The surface this binder covers on bacterial thioredoxin is rich in aspartate and glutamate. It spans helices, loops and a little of a strand, with an isoleucine, a tyrosine and exposed backbone among the acids.

Target sequence: MAESANVITLTDDNFEDEVIGADQPVLVDFWATWCGPCRQIAPIVEELADEYEGQAKIGKVDVDENPQTAQEYGVRSIPTLLFFKDGEAKEQVVGAAGKQPLKENLEALLGQPA

Starting minibinder, 79 residues: RRYEGLSYAELARALERRFERARMSLPQRRAFARKLERIGRLGREVGARELRELLRQPPLSPSEMYRALRAIERRAAAQ

Structure prediction before any mutation:
């Protein structure tokens, strides 16, 4: 998978440091290789990572490789996108979504809605 | 002075009660608990001094608190 350099690979080992300790909003994409709809949103996640560089963090969690993180946040279907601010999950989008709804959720956390 | 004479375990519990009063989420509180446990293993004396100072300050936001605990963990490990 060709990812932007700005998409963070999140694991059970680094999730706390990268997300709970973040000083910016974080969008987290929970995915798996067997998930067709997950592949549809991957380019959108990459675009957002580039657009929000320095303003928000964008990361991905493979739920098959990182079951502890998926369980901690109650992720029961994929794709699921969680929006974090100040270490807390503030919003959830379940299922494949277009870029604009995801961008609107990020803008709300930045305090300057589009 | 407030929190003077408390053990590391007592200071850690005082912080955890603060997290509960602030209604921090369960995932946040579990992350803090794991950090507090590591600090106690790595450098209990440094940890007690640092936690006492944190408790004496105005409350930090959850992400600020996590970063503060991570910094304390690094200092405790350097001892």
């Amino acid at each position: 998978m060709a990812e932007s350099a700005n998409v963070i690979t999140l694991t059970d080992d680094n999730f706390e440091d990268e997300v709970i300790g973040a000083d910016q909003p974080v969008l987290v994409d929970f995915w798996a290789t067997w998930c067709g709809p997950c592949r549809q949103i991957a380019p959108i996640v990459e675009e957002l990572a580039d657009e929000y560089e320095g303003q928000a963090k964008i990361g991905k969690v493979d739920v098959d490789e990182n079951p502890q993180t998926a369980q901690e946040y109650g992720v029961r279907s994929i794709p699921t996108l969680l929006f974090f601010k100040d270490g807390e999950a503030k919003e959830q989008v379940v299922g494949a979504a277009g870029k604009q709804p995801l961008k609107e959720n990020l803008e709300a956390l930045l305090g300057q809605p589009a | 002075r407030r929190y003077e004479g408390l053990s590391y375990a007592e200071l850690a519990r005082a912080l955890e009660r603060r997290f509960e009063r602030a209604r921090m989420s369960l995932p946040q509180r579990r992350a803090f608990a794991r950090k507090l446990e590591r600090i106690g293993r790595l450098g209990r004396e440094v940890g007690a001094r640092e936690l006492r100072e944190l408790l004496r300050q105005p409350p930090l936001s959850p992400s600020e608190m996590y970063r503060a605990l991570r910094a304390i963990e690094r200092r405790a490990a350097a001892q």

All structures and outcomes here are computed, not measured. Each mutant is built on the best design so far, called the baseline. Residues belong to the binder unless labelled as the target's.

## Mutant 1

Q: How does Pro62Asn + Tyr66His affect the predicted favourability of binding?

A: It drops sharply. In the baseline's helix 4, Pro62 rests on target Asp86, while Tyr66 covers target Glu16, Asp17, Ile20 and Gly21 and hydrogen-bonds to that Asp17. Histidine may be too small to do the same, but the mutant cannot be placed reliably.

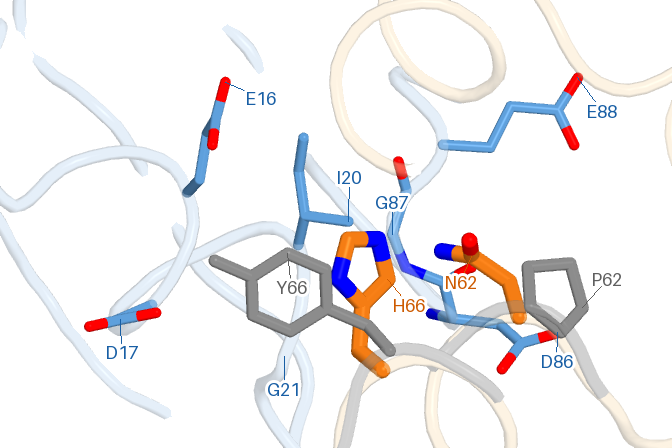
Pro62Asn + Tyr66His overlaid on the baseline pose near target Asp17, Ile20 and Asp86, with old side chains gray, new ones orange and target residues blue. Each close-up shows one of several predicted models, with close polar atoms joined by dashes; some don't hold up in repeat predictions, and the text doesn't count them.

## Mutant 2

Q: Is Arg34Lys + Ser61Asn + Arg70Trp a predicted improvement?

A: No, it's a big step backward, with no dependable binding geometry. In the baseline, Arg34 and Arg70 form salt bridges with target Glu16 and Asp17 respectively, and loop residue Ser61 hydrogen-bonds to target Asp86. Disturbing these polar contacts together may be too much.

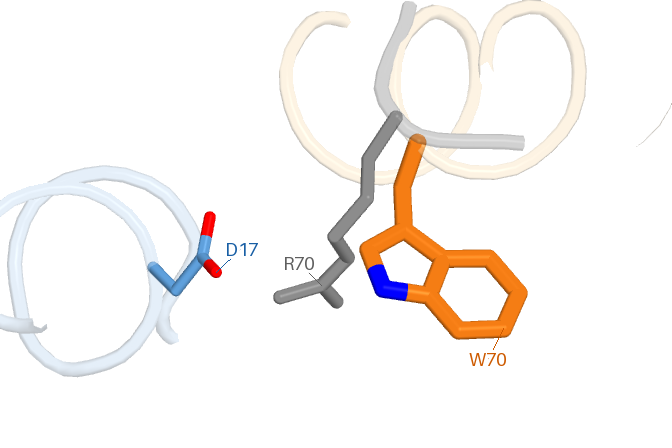
Arg70Trp overlaid on the baseline pose beside target Asp17.

## Mutant 3

Q: Is Arg34Ile + Arg67Ile expected to bind more tightly than the baseline?

A: No, far less tightly, and its placement is uncertain. Isoleucine's side chain can reproduce neither Arg34's salt bridge nor Arg67's hydrogen bonds to the backbone of target Gly21 and Ala22, which plausibly explains the loss.

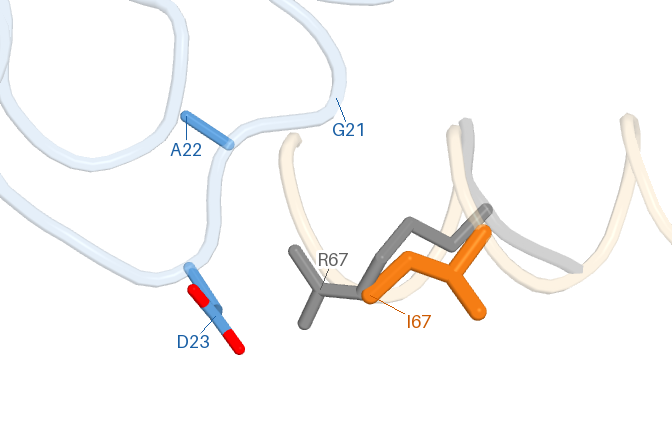
Arg67Ile overlaid on the baseline pose near target Gly21, Ala22 and Asp23.

## Mutant 4

Q: Up, down or flat: predicted binding after Pro27Val + Arg67Val?

A: Far down, with no convincing arrangement on the target. In the baseline, Pro27 in helix 2 sits against target Glu72 and Tyr73. Valine may fit poorly there, and at position 67 it lacks arginine's reach and hydrogen-bond donors.

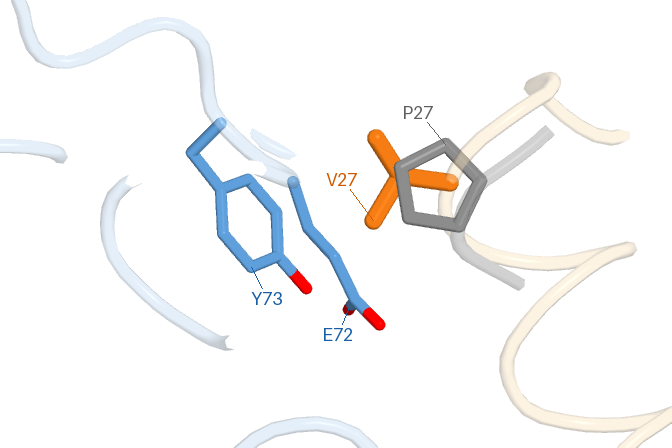
Pro27Val beside target Glu72 and Tyr73.

## Mutant 5

Q: Is Met24His + Leu26Ala + Arg70Met modelled as a stronger binder or a weaker one?

A: A stronger one, and it becomes the baseline. In helix 4, Met70 lies against target Asp17, replacing a salt bridge. Loop position 24 still has no lasting contact, and position 26 still grazes target Glu72.

Meanwhile, Tyr66 loses its bond to the backbone of target Asp17, and Glu73 brings a like charge close to that acid. These contacts do not readily explain the gain, and no single mutation can claim it.

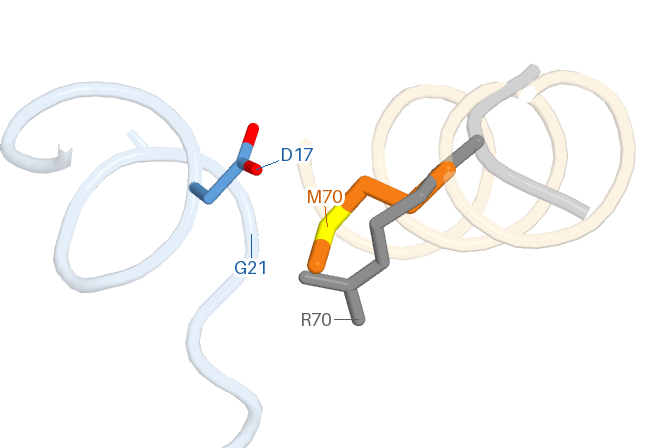
Arg70Met near target Asp17 and Gly21.

## Mutant 6

Q: Where does Arg30Glu + Tyr66His + Met70His stand in predicted binding?

A: Far behind the new baseline, without a trustworthy pose. Arg30 in helix 2 pairs with target Glu72 in the baseline, so reversing its charge probably creates repulsion. The histidines may also weaken packing around target Asp17.

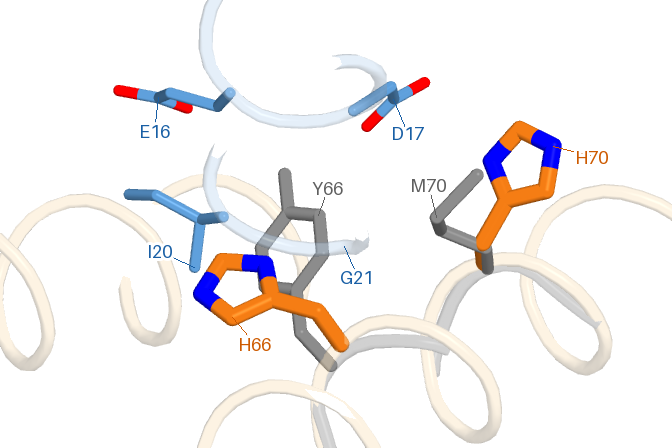
Tyr66His + Met70His overlaid on the baseline pose near target Glu16, Asp17, Ile20 and Gly21.

## Mutant 7

Q: What does Glu20Arg + Met70Arg do to the computed favourability of binding?

A: It goes down. Arg70 regains its salt bridge to target Asp17 and Glu73 is no longer near that acid, but Gln28 loses its bond to the backbone of target Asp86. Position 20 in helix 1 has no stable contact either way. Restoring a salt bridge evidently guarantees nothing, though Glu20Arg could share the blame.

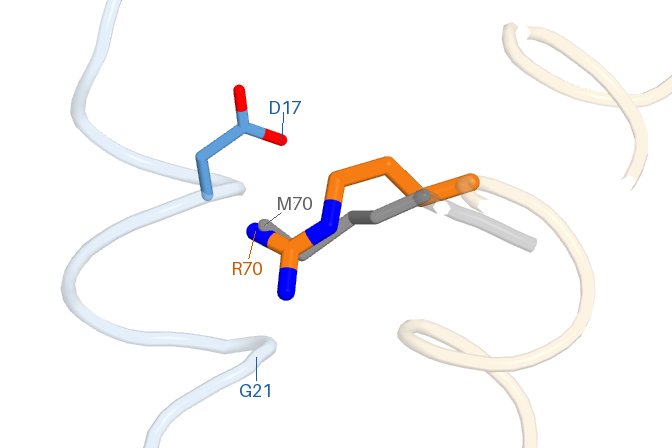
Met70Arg near target Asp17 and Gly21.

## Mutant 8

Q: Does Arg30Gln + Lys35Ile + Met70Glu improve predicted binding?

A: No, it's a large setback, and no reliable complex emerges. The mutations remove the charges that pair Arg30 with target Glu72 and Lys35 with target Asp17. They also put an acid where Met70 meets that aspartate, a likely source of repulsion.

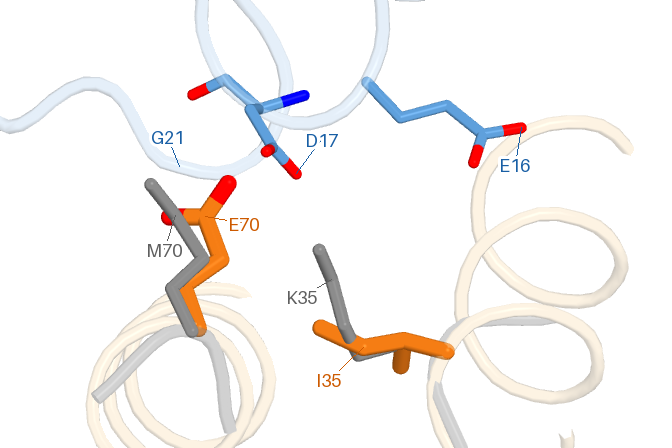
Lys35Ile + Met70Glu overlaid on the baseline pose near target Glu16, Asp17 and Gly21.

## Mutant 9

Q: Is Arg34Asn + Arg38Glu + Pro62Met predicted to bind more tightly?

A: No, less tightly. In this baseline Arg34 bridges target Glu16 and Glu72, whereas the short, neutral asparagine only brushes the former. Position 62 shifts from target Asp86 to target Ile20, and Gln28 loses its bond to that aspartate's backbone. Position 38 has no persistent contact, though added negative charge may hurt from a distance.

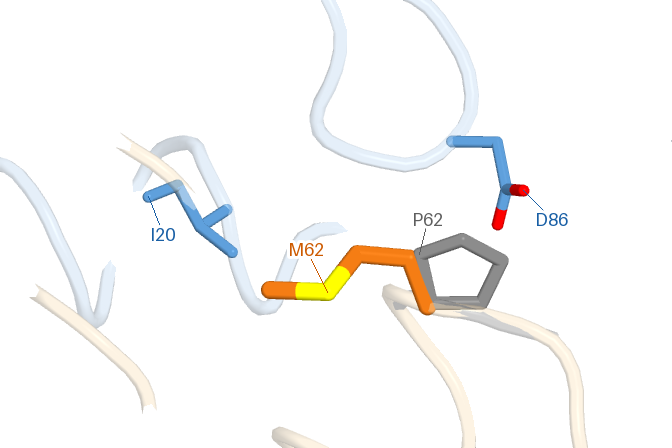
Pro62Met with target Ile20 and Asp86.

## Mutant 10

Q: Up, down or flat: modelled binding after Pro27Arg + Ala33Asp + Glu50Gln?

A: Down. Arg27 keeps proline's packing partners and adds a hydrogen bond to the backbone of target Glu72, while positions 33 and 50 stay off the interface. Elsewhere, Ala31 reaches target Ile20, but Ser61 and Pro62 release target Asp86, and Gln28 loses its bond to target Gly87. Those losses may outweigh the gains.

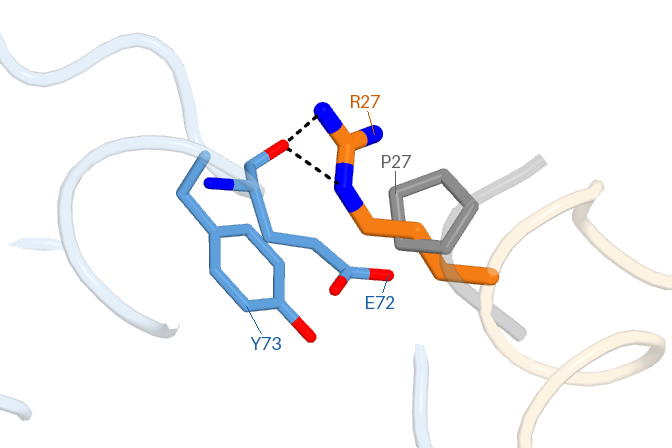
Pro27Arg beside target Glu72 and Tyr73.

## Mutant 11

Q: Which better describes Ser63Tyr + Tyr66Phe + Arg67Ser: a stronger predicted binder or a weaker one?

A: A much weaker one, with its position unresolved. These helix 4 side chains all donate hydrogen bonds in the baseline: Ser63 to target Asp86, Tyr66 to target Asp17, and Arg67 to target backbone. Tyrosine may crowd position 63, phenylalanine lacks the hydroxyl, and serine probably falls short of arginine's partners.

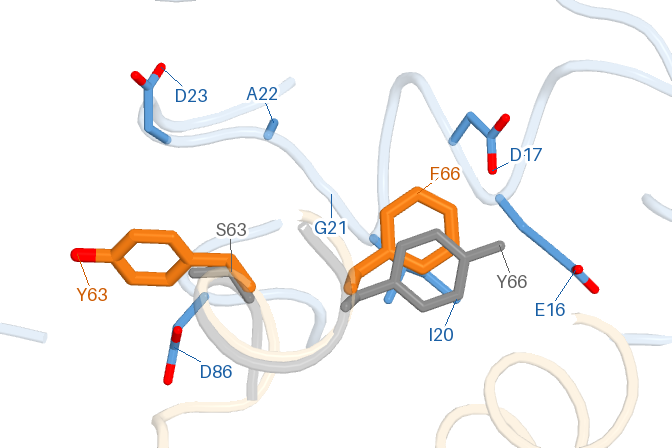
Ser63Tyr + Tyr66Phe overlaid on the baseline pose near target Asp17, Ile20 and Asp86.

## Mutant 12

Q: Where do the predictions place Pro27His + Ser63Arg?

A: Far behind the baseline. His27 adds a hydrogen bond to target Glu72, and Arg63 trades serine's hydrogen bonds with target Asp86 for a salt bridge. However, Ser61 and Pro62 lose that aspartate, and Gln28 its bond to target Gly87. Mutant 10 shows the same losses, so replacing Pro27 may contribute alongside the extra bulk at 63.

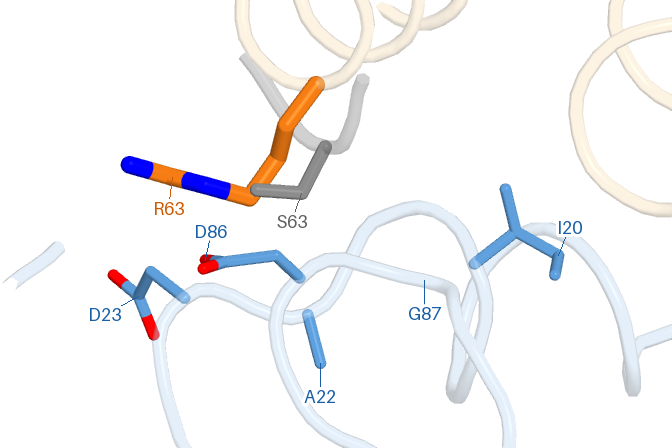
Ser63Arg near target Asp23, Asp86 and Gly87.

## Mutant 13

Q: How does the predicted favourability of binding respond to Ala31Val + Ser61Asn + Tyr66Val?

A: It falls steeply. Val66 only skims target Gly21 where tyrosine covers a broad patch, and Asn61 loses serine's bond to target Asp86. Val31 keeps target Glu16 and adds target Ile20. Pro27 leaves its usual partners for that isoleucine, and Arg23 pairs with target Glu88, suggesting that the binder has shifted.

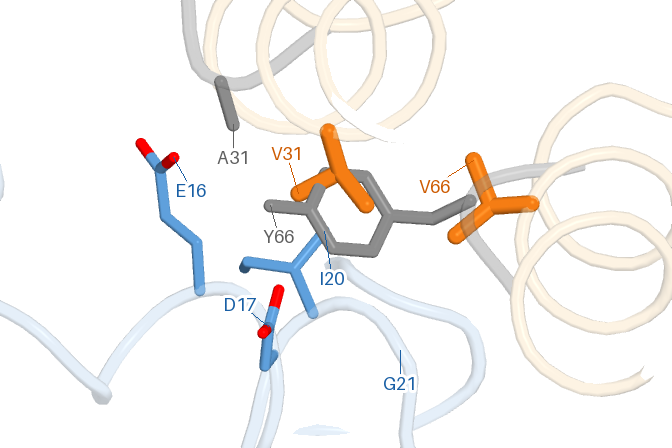
Ala31Val + Tyr66Val near target Glu16, Asp17, Ile20 and Gly21.

## Mutant 14

Q: Is Ala31Phe + Pro62Asp + Met70His expected to improve on the baseline?

A: No, it's a long step backward, with no credible docking. Phenylalanine may overfill the space where Ala31 meets target Glu16, and Asp62 would probably repel target Asp86. The effect of His70 cannot be separated from theirs.

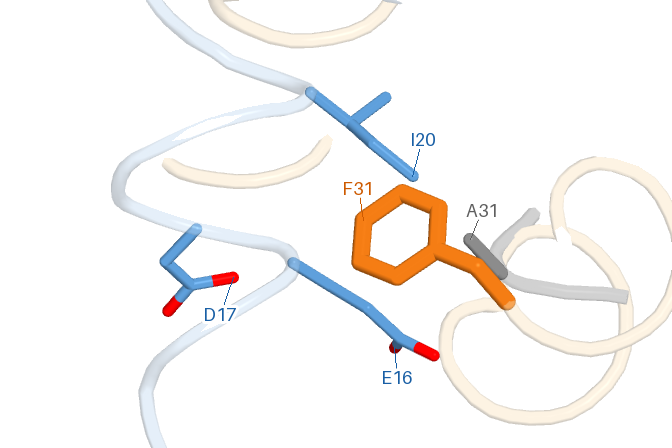
Ala31Phe overlaid on the baseline pose near target Glu16, Asp17 and Ile20.

## Mutant 15

Q: Is Leu11Ala + Gln28Leu computed to bind more tightly?

A: Yes, more tightly, and both mutations carry forward. Leu28 in helix 2 gives up glutamine's hydrogen bonds to target backbone, stays against target Gly87 and Glu88, and reaches target Ile20. Loop residue Ser25 now hydrogen-bonds to target Glu88, and Ser63 to the backbone of target Ile20.

The new hydrophobic contact is a plausible cause. Position 11 in helix 1 stays off the interface, but its contribution is not tested separately.

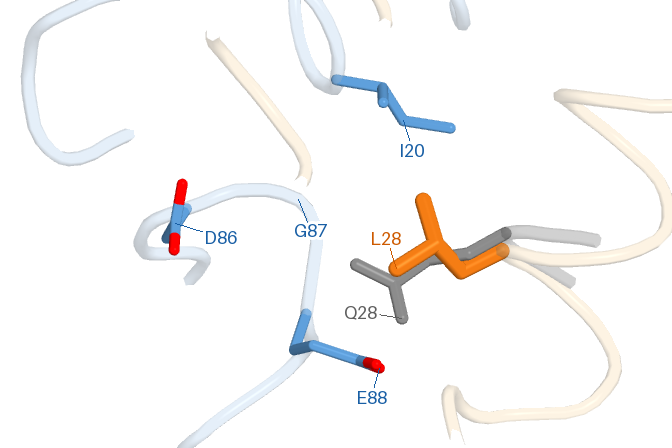
Gln28Leu among target Ile20, Asp86, Gly87 and Glu88.

## Mutant 16

Q: Up, down or flat: predicted binding after Ser25Asn + Ala26Ser + Arg34Lys?

A: Down. Asn25 loses serine's bonds to target Glu88, and Leu28 slips off that residue too. Lys34 pairs with target Glu16 but not target Glu72, perhaps because spanning them takes arginine's broad charged group. Position 26 remains peripheral.

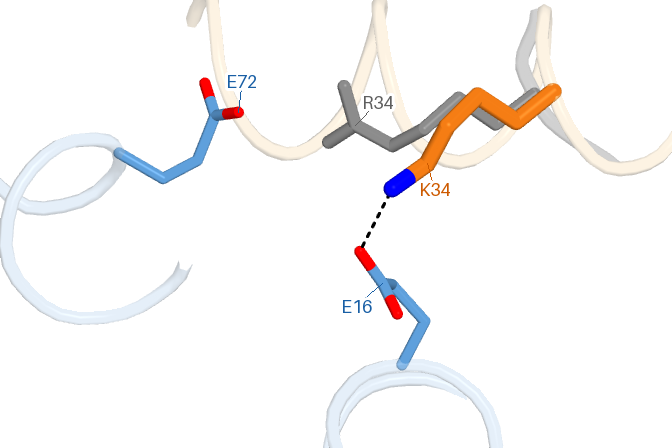
Arg34Lys with target Glu16 and Glu72.

## Mutant 17

Q: Is Arg38Lys + Arg67His a stronger or a weaker predicted binder than the baseline?

A: A weaker one. His67 scarcely reaches target Gly21, losing arginine's bonds to target backbone and its packing against target Asp23. Lys38 gives up only glancing contact with target Glu16 and Asp17, so position 67 is the likelier cause.

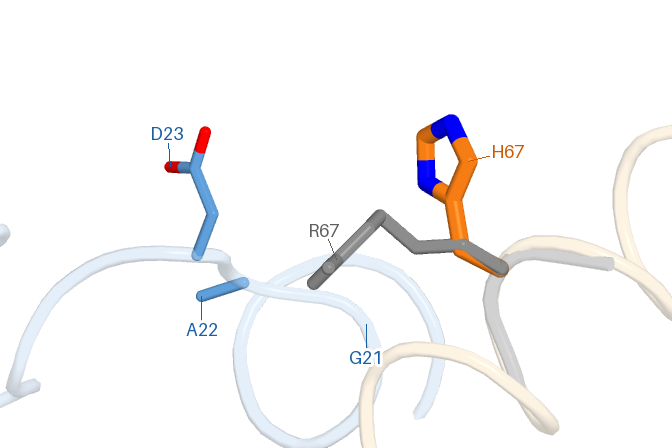
Arg67His near target Gly21, Ala22 and Asp23.

## What this target wants

The best design is mutant 15, which carries Leu11Ala + Met24His + Leu26Ala + Gln28Leu + Arg70Met. It has a confidently modelled interface and is predicted to bind far better than the start.

Final sequence: RRYEGLSYAEAARALERRFERARHSAPLRRAFARKLERIGRLGREVGARELRELLRQPPLSPSEMYRALMAIERRAAAQ

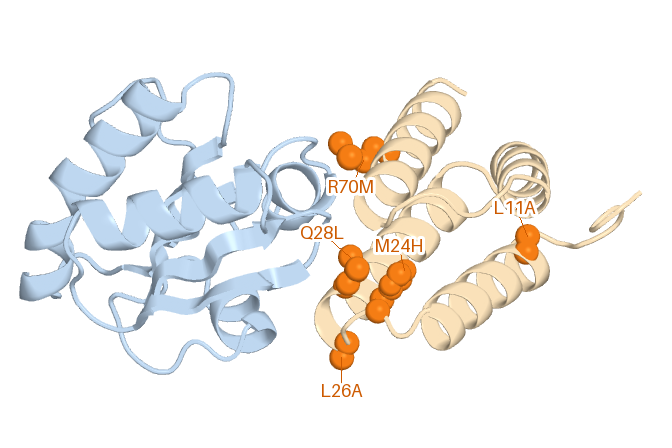
The final complex, with the target pale blue, the binder pale orange and side chains that differ from the start as orange spheres.

Since every mutant combines mutations, preferences at single positions are inferences. On helix 2, the predictions favor long, positive side chains facing acids: Arg30 at target Glu72, Arg34 between target Glu16 and Glu72, and Lys35 at target Asp17. Nonpolar residues complete that face, with Pro27 on target Tyr73, Leu28 on target Ile20 and a small Ala31.

On helix 4, they favor Tyr66's ring and hydroxyl, Arg67's reach to the target backbone, and flexible Met70 against target Asp17. Small hydrogen-bond donors suit the remaining sites: Ser61 and Ser63 beside Pro62 at target Asp86, and Ser25 at target Glu88.

The predictions argue against new acids at 30, 62 or 70, bulk at 31 or 63, smaller side chains at 34, 66 or 67, and replacing Pro27, even when the replacement offers a new hydrogen bond.